Side-chain swaps in a nanobody designed against Ycf40

The starting design is a 126-residue nanobody with no well-defined position on its target, the Ycf40 protein of Cyanidioschyzon merolae. All structures and effects on binding described here are computed predictions, not measurements.

Target sequence: MLVIYINGHLTLFKRVMTLQELLDFLKAPLHLITVELNGKVVPSGQWKSISLKSRDRLEIITFAPGG

Starting nanobody: QVQLVESGGGLVQAGDSLRLSCAASGRTDNILAMGWFRQALGKEREFVAVIVWSDGSPYYTDSVKGRFTISRDNAKNTVYLQMNSLKPEDTAVYYCARADGDFVTISIPGSSNIYWGQGTQVTVSS

The two are predicted to dock like this:
């Protein structure tokens, strides 16, 4: 069980995931986002190596081109 | 079919305590979590507390930490919310919520994996 905050919203998953797996599951636009984990920016090269833990706080910041 | 029955709401003074209960019926082998949301007049429904059904781990919104305690009774499929040191800003309709399945965003009402009770009014006067 993985229980994390995503952009301030509590989100529950039945299985553990890496940061990359979570972003893929959410279908995030990977080339348009900045990801902060527990207040620290995580470069995209590290996303596959980070296993998310319950109580993690994830901020996904998407650059919207106009609207 | 899933049914949720809340009880325990009421009118109290600031500083008082209340205990909410919510009993789940129907299929119970698919419960991911149970918890509480609240909706104050003119505001959107907001997350209050949730307890993970498999291991009993509690999660709270920041404004209730240290004052509210969520707990469960697995044998009765019942979740409880002990609300201590109540403040007027805690005034709201409190909704029991049950999340089933593999994935849910708790703070988004209308998810197909979330079941809601009818709500119980909590009013805290100053």
């Amino acid at each position: 069980m993985l229980v994390i905050y995503i952009n301030g919203h509590l989100t529950l998953f039945k299985r553990v995931m890496t940061l990359q797996e979570l972003l893929d599951f959410l279908k995030a636009p990977l080339h348009l986002i900045t990801v902060e984990l527990n207040g620290k920016v995580v470069p995209s090269g590290q996303w596959k190596s980070i296993s998310l833990k319950s109580r993690d706080r994830l901020e996904i910041i998407t650059f919207a081109p106009g609207g | 079919q899933v049914q949720l029955v809340e009880s325990g709401g009421g009118l109290v003074q600031a500083g008082d305590s209340l205990r909410l209960s919510c009993a789940a019926s129907g299929r119970t082998d698919n419960i991911l979590a149970m918890g509480w949301f609240r909706q104050a007049l003119g505001k959107e429904r907001e997350f209050v507390a949730v307890i993970v059904w498999s291991d009993g781990s509690p999660y709270y919104t920041d404004s209730v930490k240290g004052r509210f305690t969520i707990s469960r009774d697995n044998a009765k499929n019942t979740v409880y919310l002990q609300m201590n040191s109540l403040k007027p800003e805690d005034t709201a309709v409190y909704y029991c919520a049950r999340a089933d399945g593999d994935f849910v965003t708790i703070s988004i009402p209308g998810s197909s994996n979330i079941y809601w009770g009818q709500g119980t009014q909590v009013t805290v006067s100053s």

Numbering is sequential along each chain, without an antibody scheme. Each round makes swaps in the nanobody and compares the result with the reference, the best design up to that point.

Round 1 changes alanine 33 to glutamate in CDR1 and phenylalanine 103 to lysine in CDR3, and the nanobody ends up binding worse in the prediction. Both swaps put a charge in place of a nonpolar group, but neither design has a reliable pose from which to read a cause. The starting design remains the reference.

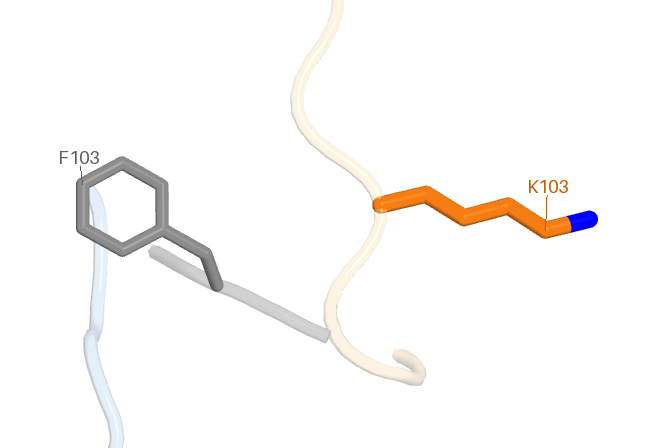
Phenylalanine 103 to lysine, with the old binder laid onto the new pose; old side chains are gray, new ones orange and target residues blue, though none is close enough to draw here. Only one of the repeated predictions is pictured each time, with dashes for its possible hydrogen bonds; the text counts only contacts that most of the models share.

In round 2, tyrosine 59 to glutamine in CDR2, with glycine 101 to tryptophan in CDR3, probably lowers affinity, per the model. One swap removes a ring and the other adds bulk at a flexible position. Placement stays uncertain, so contacts offer no explanation, and both are dropped.

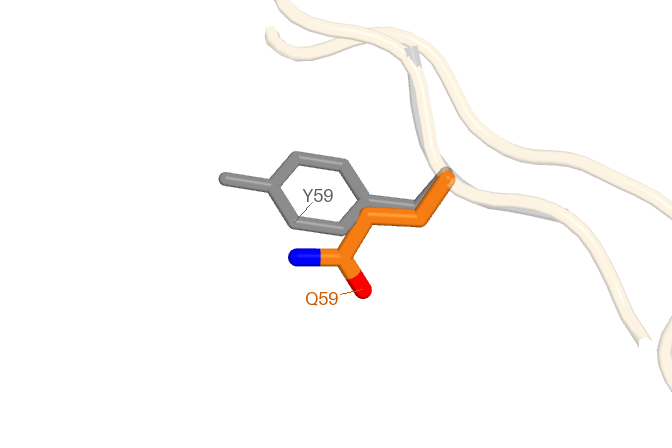
Tyrosine 59 to glutamine, with the old binder laid onto the new pose and no target residue near enough to draw.

Upon the round 3 swaps in CDR3, glycine 101 to aspartate and serine 107 to histidine, the complex is predicted to form about as readily. These polar side chains leave the nanobody without a settled position, and neither is kept.

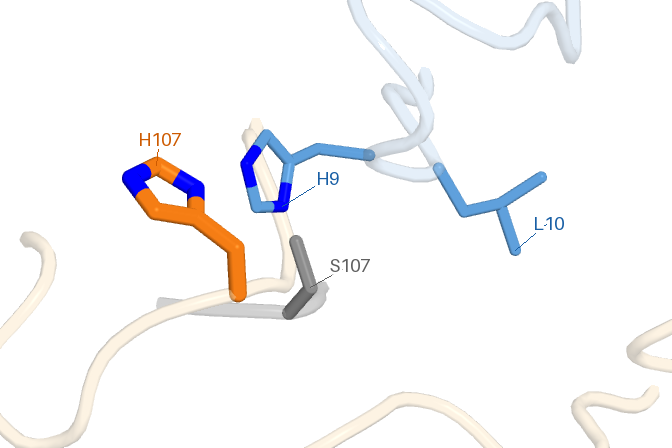
Serine 107 to histidine, with the target's His9 and Leu10.

Round 4, isoleucine 106 to tyrosine in CDR3, brings little change in predicted binding. Contacts nevertheless emerge where none could be assigned before. Tyr106 lies against the target's Leu10 and Leu12, pairs backbone to backbone with Leu10 and makes a hydrogen bond to His9 involving the backbone. A ring appears to fit this nonpolar patch, but the reference is unchanged.

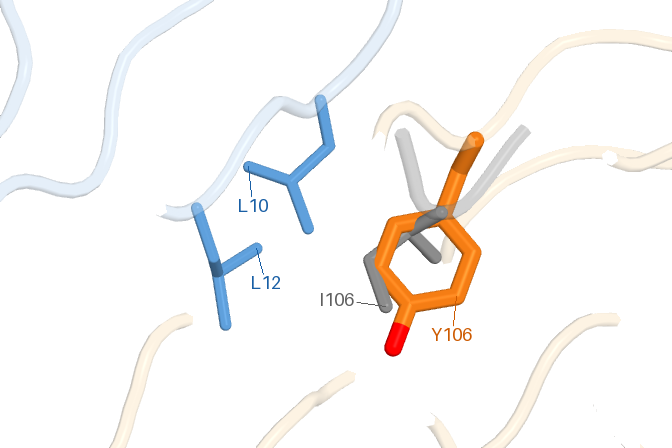
Isoleucine 106 to tyrosine, with the target's Leu10 and Leu12.

With round 5's CDR1 swaps, asparagine 30 to serine and leucine 32 to tryptophan, the nanobody is expected to bind worse. Tryptophan needs much more room than leucine, but with no dependable pose before or after, crowding is only a guess. The pair is discarded.

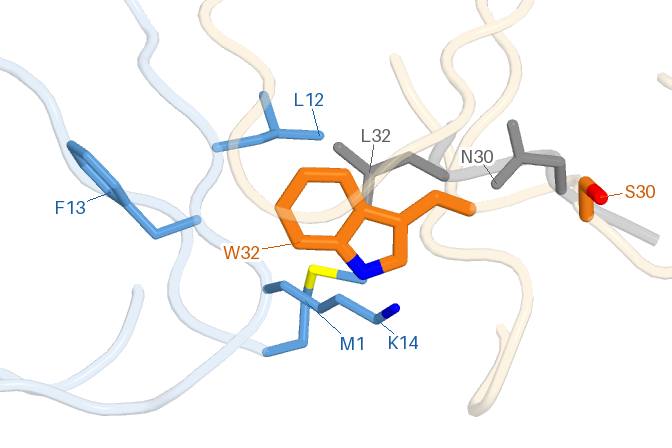
Leucine 32 to tryptophan and asparagine 30 to serine, with the target's Met1, Leu12, Phe13 and Lys14.

In round 6, phenylalanine 103 to tyrosine and isoleucine 106 to phenylalanine, both in CDR3, probably boost affinity, according to the model. The previously unplaced loop now docks. Tyr103 rests against the target's Thr11, Phe13 and helix residue Phe25, while Phe106 covers Leu10 and Leu12 and hydrogen-bonds to the Leu10 backbone. Two rings on largely nonpolar surfaces plausibly anchor the loop along the target's strand, although their contributions cannot be separated. This design becomes the reference.

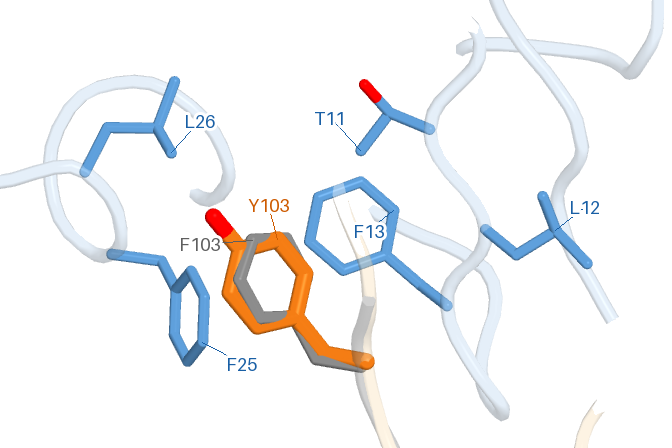
Phenylalanine 103 to tyrosine, with the target's Thr11, Leu12, Phe13, Phe25 and Leu26.

Upon round 7's swap of valine 104 to leucine in CDR3, the modelled complex forms less readily. Val104 touches the target's Leu12 and pairs with its backbone, whereas Leu104 leaves the pose uncertain. Valine is compact and favors an extended backbone, which may suit this strand-like pairing better. Valine stays.

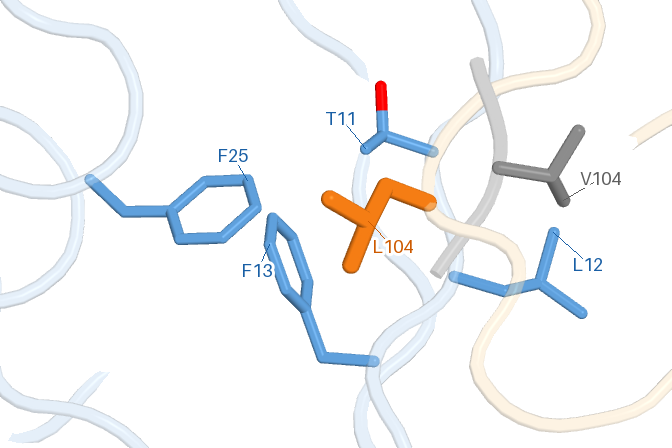
Valine 104 to leucine, with the target's Thr11, Leu12, Phe13 and Phe25.

Round 8, leucine 32 to glutamine in CDR1 with valine 50 to isoleucine in CDR2, gives no real change in predicted binding. Leu32 sits against the target's Met1, Leu12 and Lys14, but polar Gln32 only grazes Met1 and Lys14. Ile50 extends valine's contact with target Leu10 to Leu12, while the nanobody's Val104 loses its packing there. Gains and losses may cancel, and the pair is not adopted.

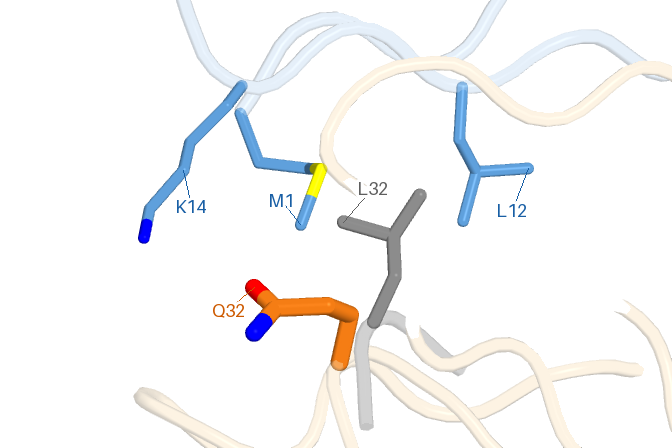
Leucine 32 to glutamine, with the target's Met1, Leu12 and Lys14.

Round 9 combines valine 50 to isoleucine with serine 107 to lysine, and the nanobody ends up a better predicted binder. Ile50, larger by one carbon, again reaches both Leu10 and Leu12 of the target. Lys107 lies against target His9, as serine does. Fuller cover of the leucines is a plausible benefit, but neither swap is tested alone. Both enter the reference.

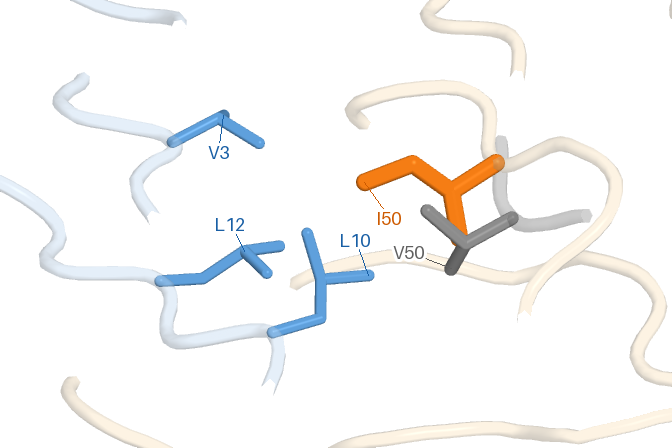
Valine 50 to isoleucine, with the target's Val3, Leu10 and Leu12.

Per the model, round 10's leucine 32 to phenylalanine probably lowers affinity. The ring keeps leucine's contacts with the target's Met1, Leu12 and Lys14 and adds Phe13, so lost contact is not the explanation. A broad, rigid side chain may simply fit less comfortably, and Leu32 is retained.

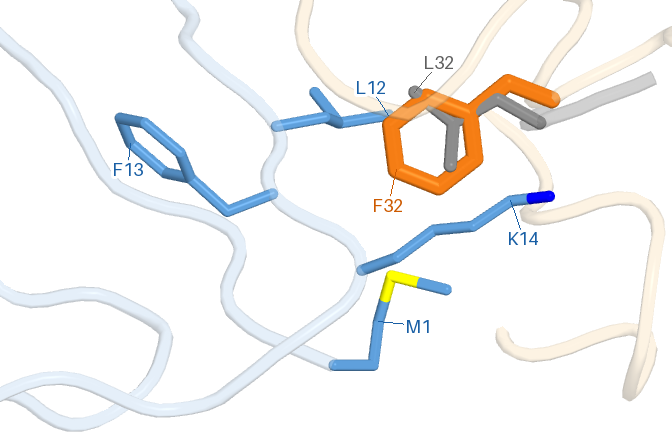
Leucine 32 to phenylalanine, with the target's Met1, Leu12, Phe13 and Lys14.

Upon round 11's swaps, isoleucine 50 to leucine and aspartate 102 to proline in CDR3, the complex is predicted to form far less readily. Leu50 keeps the target's Leu12 but loses Leu10. Pro102 preserves a backbone hydrogen bond with target Lys14, yet gives up aspartate's salt bridge and packing with that residue. Either loss could matter, as could proline's rigidity, and neither swap is kept.

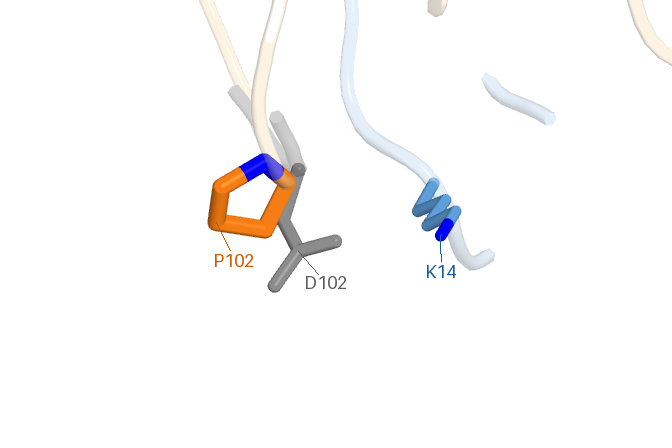
Aspartate 102 to proline, with the target's Lys14.

Round 12, tyrosine 59 to phenylalanine with phenylalanine 106 to tryptophan, yields a worse predicted binder. Phe59 meets the target's Val3, Ser54 and Arg55 just as tyrosine does, but has no hydroxyl to offer these partly polar surroundings. Trp106 holds its backbone bond and packing with target Leu10 while losing Leu12, so the bigger ring may sit less well. The reference stands.

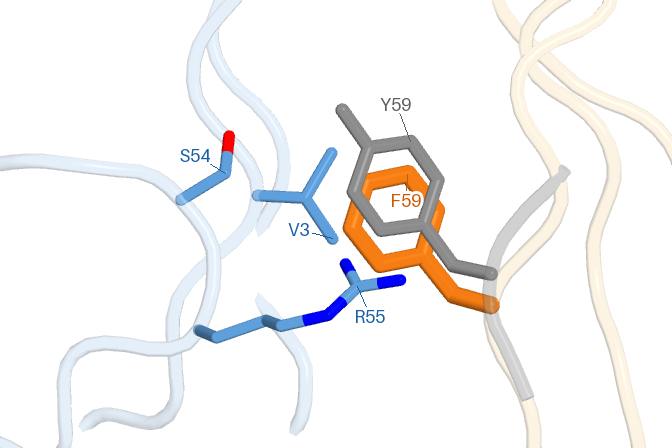
Tyrosine 59 to phenylalanine, with the target's Val3, Ser54 and Arg55.

With valine 104 to leucine and threonine 105 to isoleucine in round 13, the nanobody ends up binding worse in the model. Leu104 this time keeps valine's contacts with the target's Leu12. Thr105 touches target His9, whereas Ile105 meets Phe13 and Phe25. The nanobody's Tyr103 loses target Thr11, and its Phe106 loses Leu12. This suggests a disturbed CDR3, for which a new salt bridge from nanobody Asp62 to target Arg57 does not compensate. Both swaps are set aside.

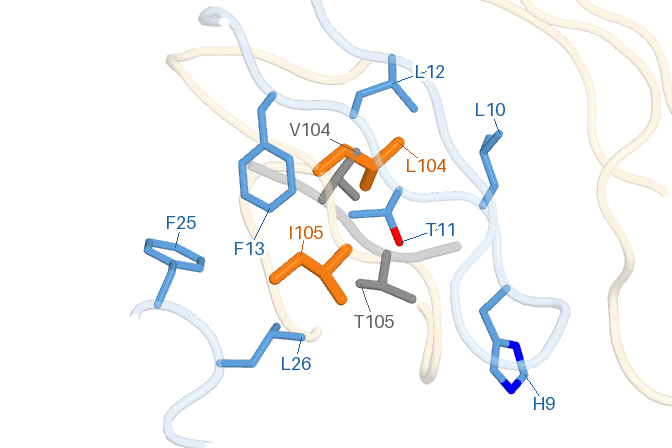
Threonine 105 to isoleucine and valine 104 to leucine, with the target's His9, Leu10, Thr11, Leu12, Phe13, Phe25 and Leu26.

In round 14, alanine 33 to glycine with serine 112 to proline in CDR3 probably boosts modelled affinity. The contacts do not show why. Position 33 only brushes the target's Leu12 either way, position 112 makes no lasting contact, and the nanobody's Val104 loses its packing against Leu12. Glycine may free space, or proline may stiffen the loop. Both are carried forward.

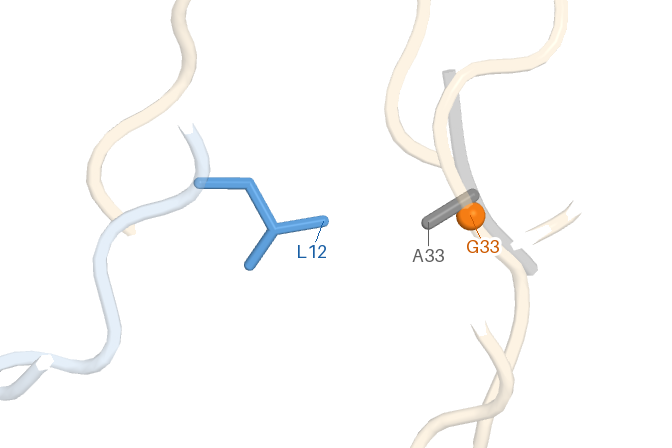
Alanine 33 to glycine, with the target's Leu12.

Upon round 15's valine 104 to isoleucine and lysine 107 to aspartate, the computed complex forms far less readily. The pose becomes unreliable, taking with it Val104's backbone bond to target Leu12 and Lys107's contact with target His9. Extra bulk in the paired segment, the charge reversal or both could be responsible. The pair is dropped.

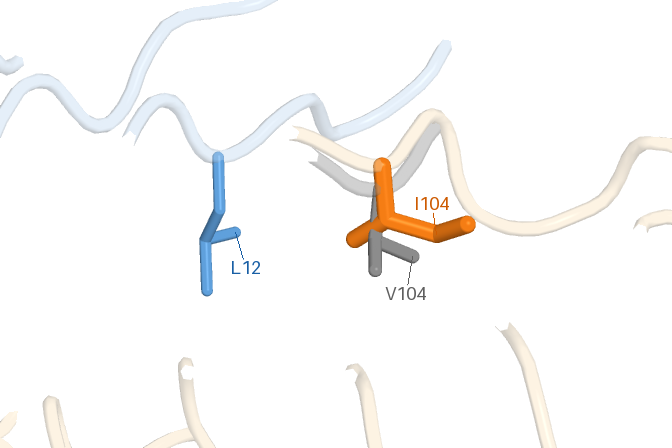
Valine 104 to isoleucine, with the target's Leu12.

Round 16, glycine 110 to serine in CDR3, gives a better predicted binder. Neither residue touches the target consistently, and the nanobody's Tyr103 loses a contact with target Leu26, so contacts do not account for the gain. Serine allows fewer backbone shapes than glycine and may steady the loop. It joins the reference.

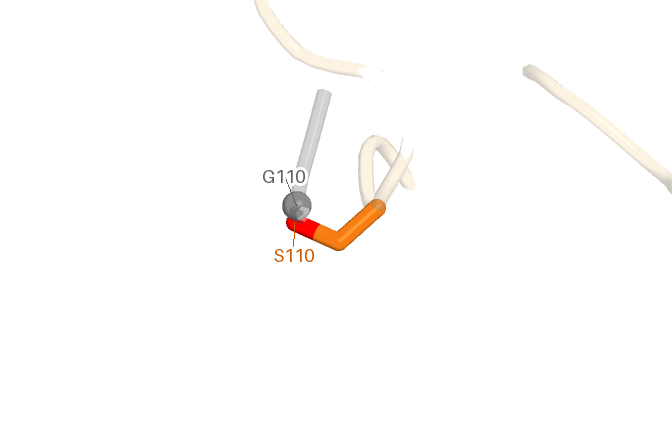
Glycine 110 to serine, with no target residue near enough to draw.

As for round 17's isoleucine 108 to lysine in CDR3, the nanobody is expected to bind about as well as before. Neither side chain has a persistent target contact, which probably explains why a charge is tolerated here. The reference keeps isoleucine.

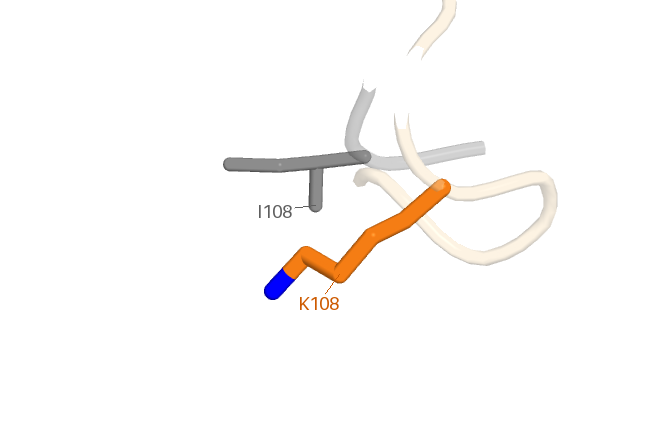
Isoleucine 108 to lysine, with no target residue near enough to draw.

Per the model, round 18's tyrosine 59 to arginine with lysine 107 to threonine probably lowers affinity sharply. In the reference, Tyr59 lies against the target's Val3, Ser54 and Arg55 and hydrogen-bonds to Ser54, while Lys107 touches His9. After the swaps no clear pose remains. Arginine would replace a ring with a positive charge near target Arg55, but the threonine may share responsibility. Neither is adopted.

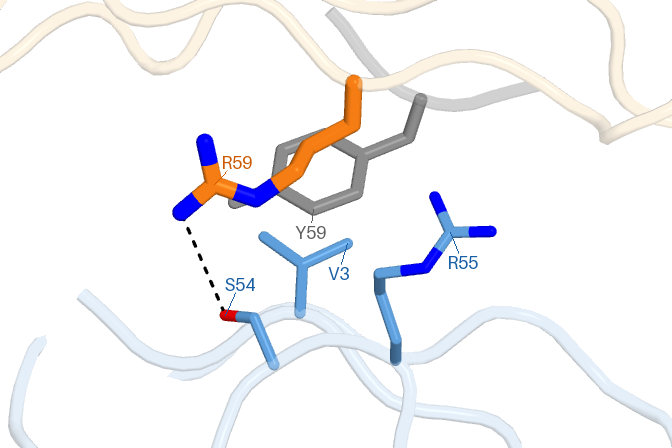
Tyrosine 59 to arginine, with the target's Val3, Ser54 and Arg55.

Upon round 19's proline 58 to tyrosine in CDR2 and aspartate 102 to leucine, the complex is predicted to form less readily. Tyr58 preserves proline's backbone hydrogen bond to the target's Arg55. Leu102 keeps the backbone bond and packing with target Lys14 but cannot form a salt bridge. That loss, shared with round 11, is a likely cause, though never isolated. The reference is unchanged.

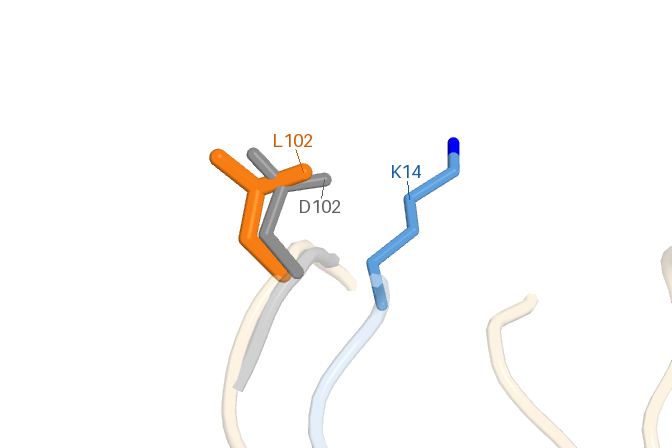
Aspartate 102 to leucine, with the target's Lys14.

The best design overall is the one from round 16, which adds Gly33, Ile50, Tyr103, Phe106, Lys107, Ser110 and Pro112 to the starting nanobody. It has a well-defined modelled interface and is predicted to bind far better than the start.

Final nanobody: QVQLVESGGGLVQAGDSLRLSCAASGRTDNILGMGWFRQALGKEREFVAIIVWSDGSPYYTDSVKGRFTISRDNAKNTVYLQMNSLKPEDTAVYYCARADGDYVTFKIPSSPNIYWGQGTQVTVSS

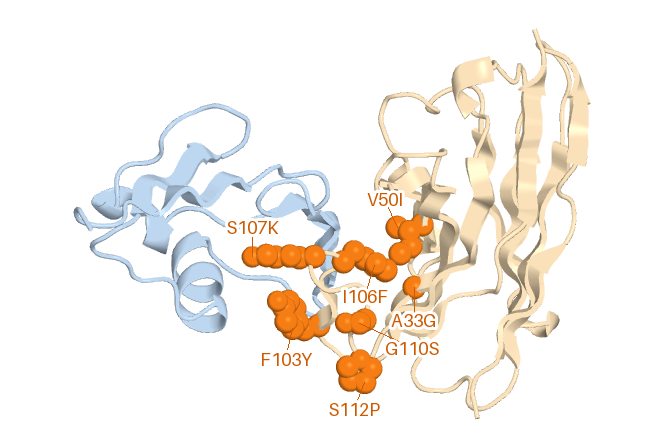
The whole final complex, with the target pale blue, the nanobody pale orange and side chains that differ from the start as orange spheres.

The predictions favor a CDR3 that runs along the target's strand, with nanobody positions 102, 104 and 106 bonded to the backbones of target Lys14, Leu12 and Leu10. The preferred side chains are an aspartate at 102 for the Lys14 salt bridge, a tyrosine at 103 against target Phe13 and Phe25, a compact valine at 104, a threonine at 105 hydrogen-bonded to target Thr11, a phenylalanine at 106 on Leu10 and a lysine at 107 beside His9.

Around this segment the model favors closely fitted nonpolar groups. The nanobody's Leu32 and Val52 meet target Met1, its Ile50 spans Leu10 and Leu12, and its framework Phe47 lies against Tyr5 and Leu10. Nanobody Tyr59 supplies both packing and a hydrogen bond at target Ser54, while the Pro58 backbone holds Arg55. Gly33, Ser110 and Pro112 in the nanobody may help indirectly, through loop shape.

Predicted binding suffers with phenylalanine at nanobody position 32 or leucine at 104. On the weaker evidence of paired swaps, it is also best to avoid tryptophan at 106, loss of the acid at 102, and replacement of Tyr59 or Lys107. Against this target, fit appears to count for more than added bulk or extra contacts.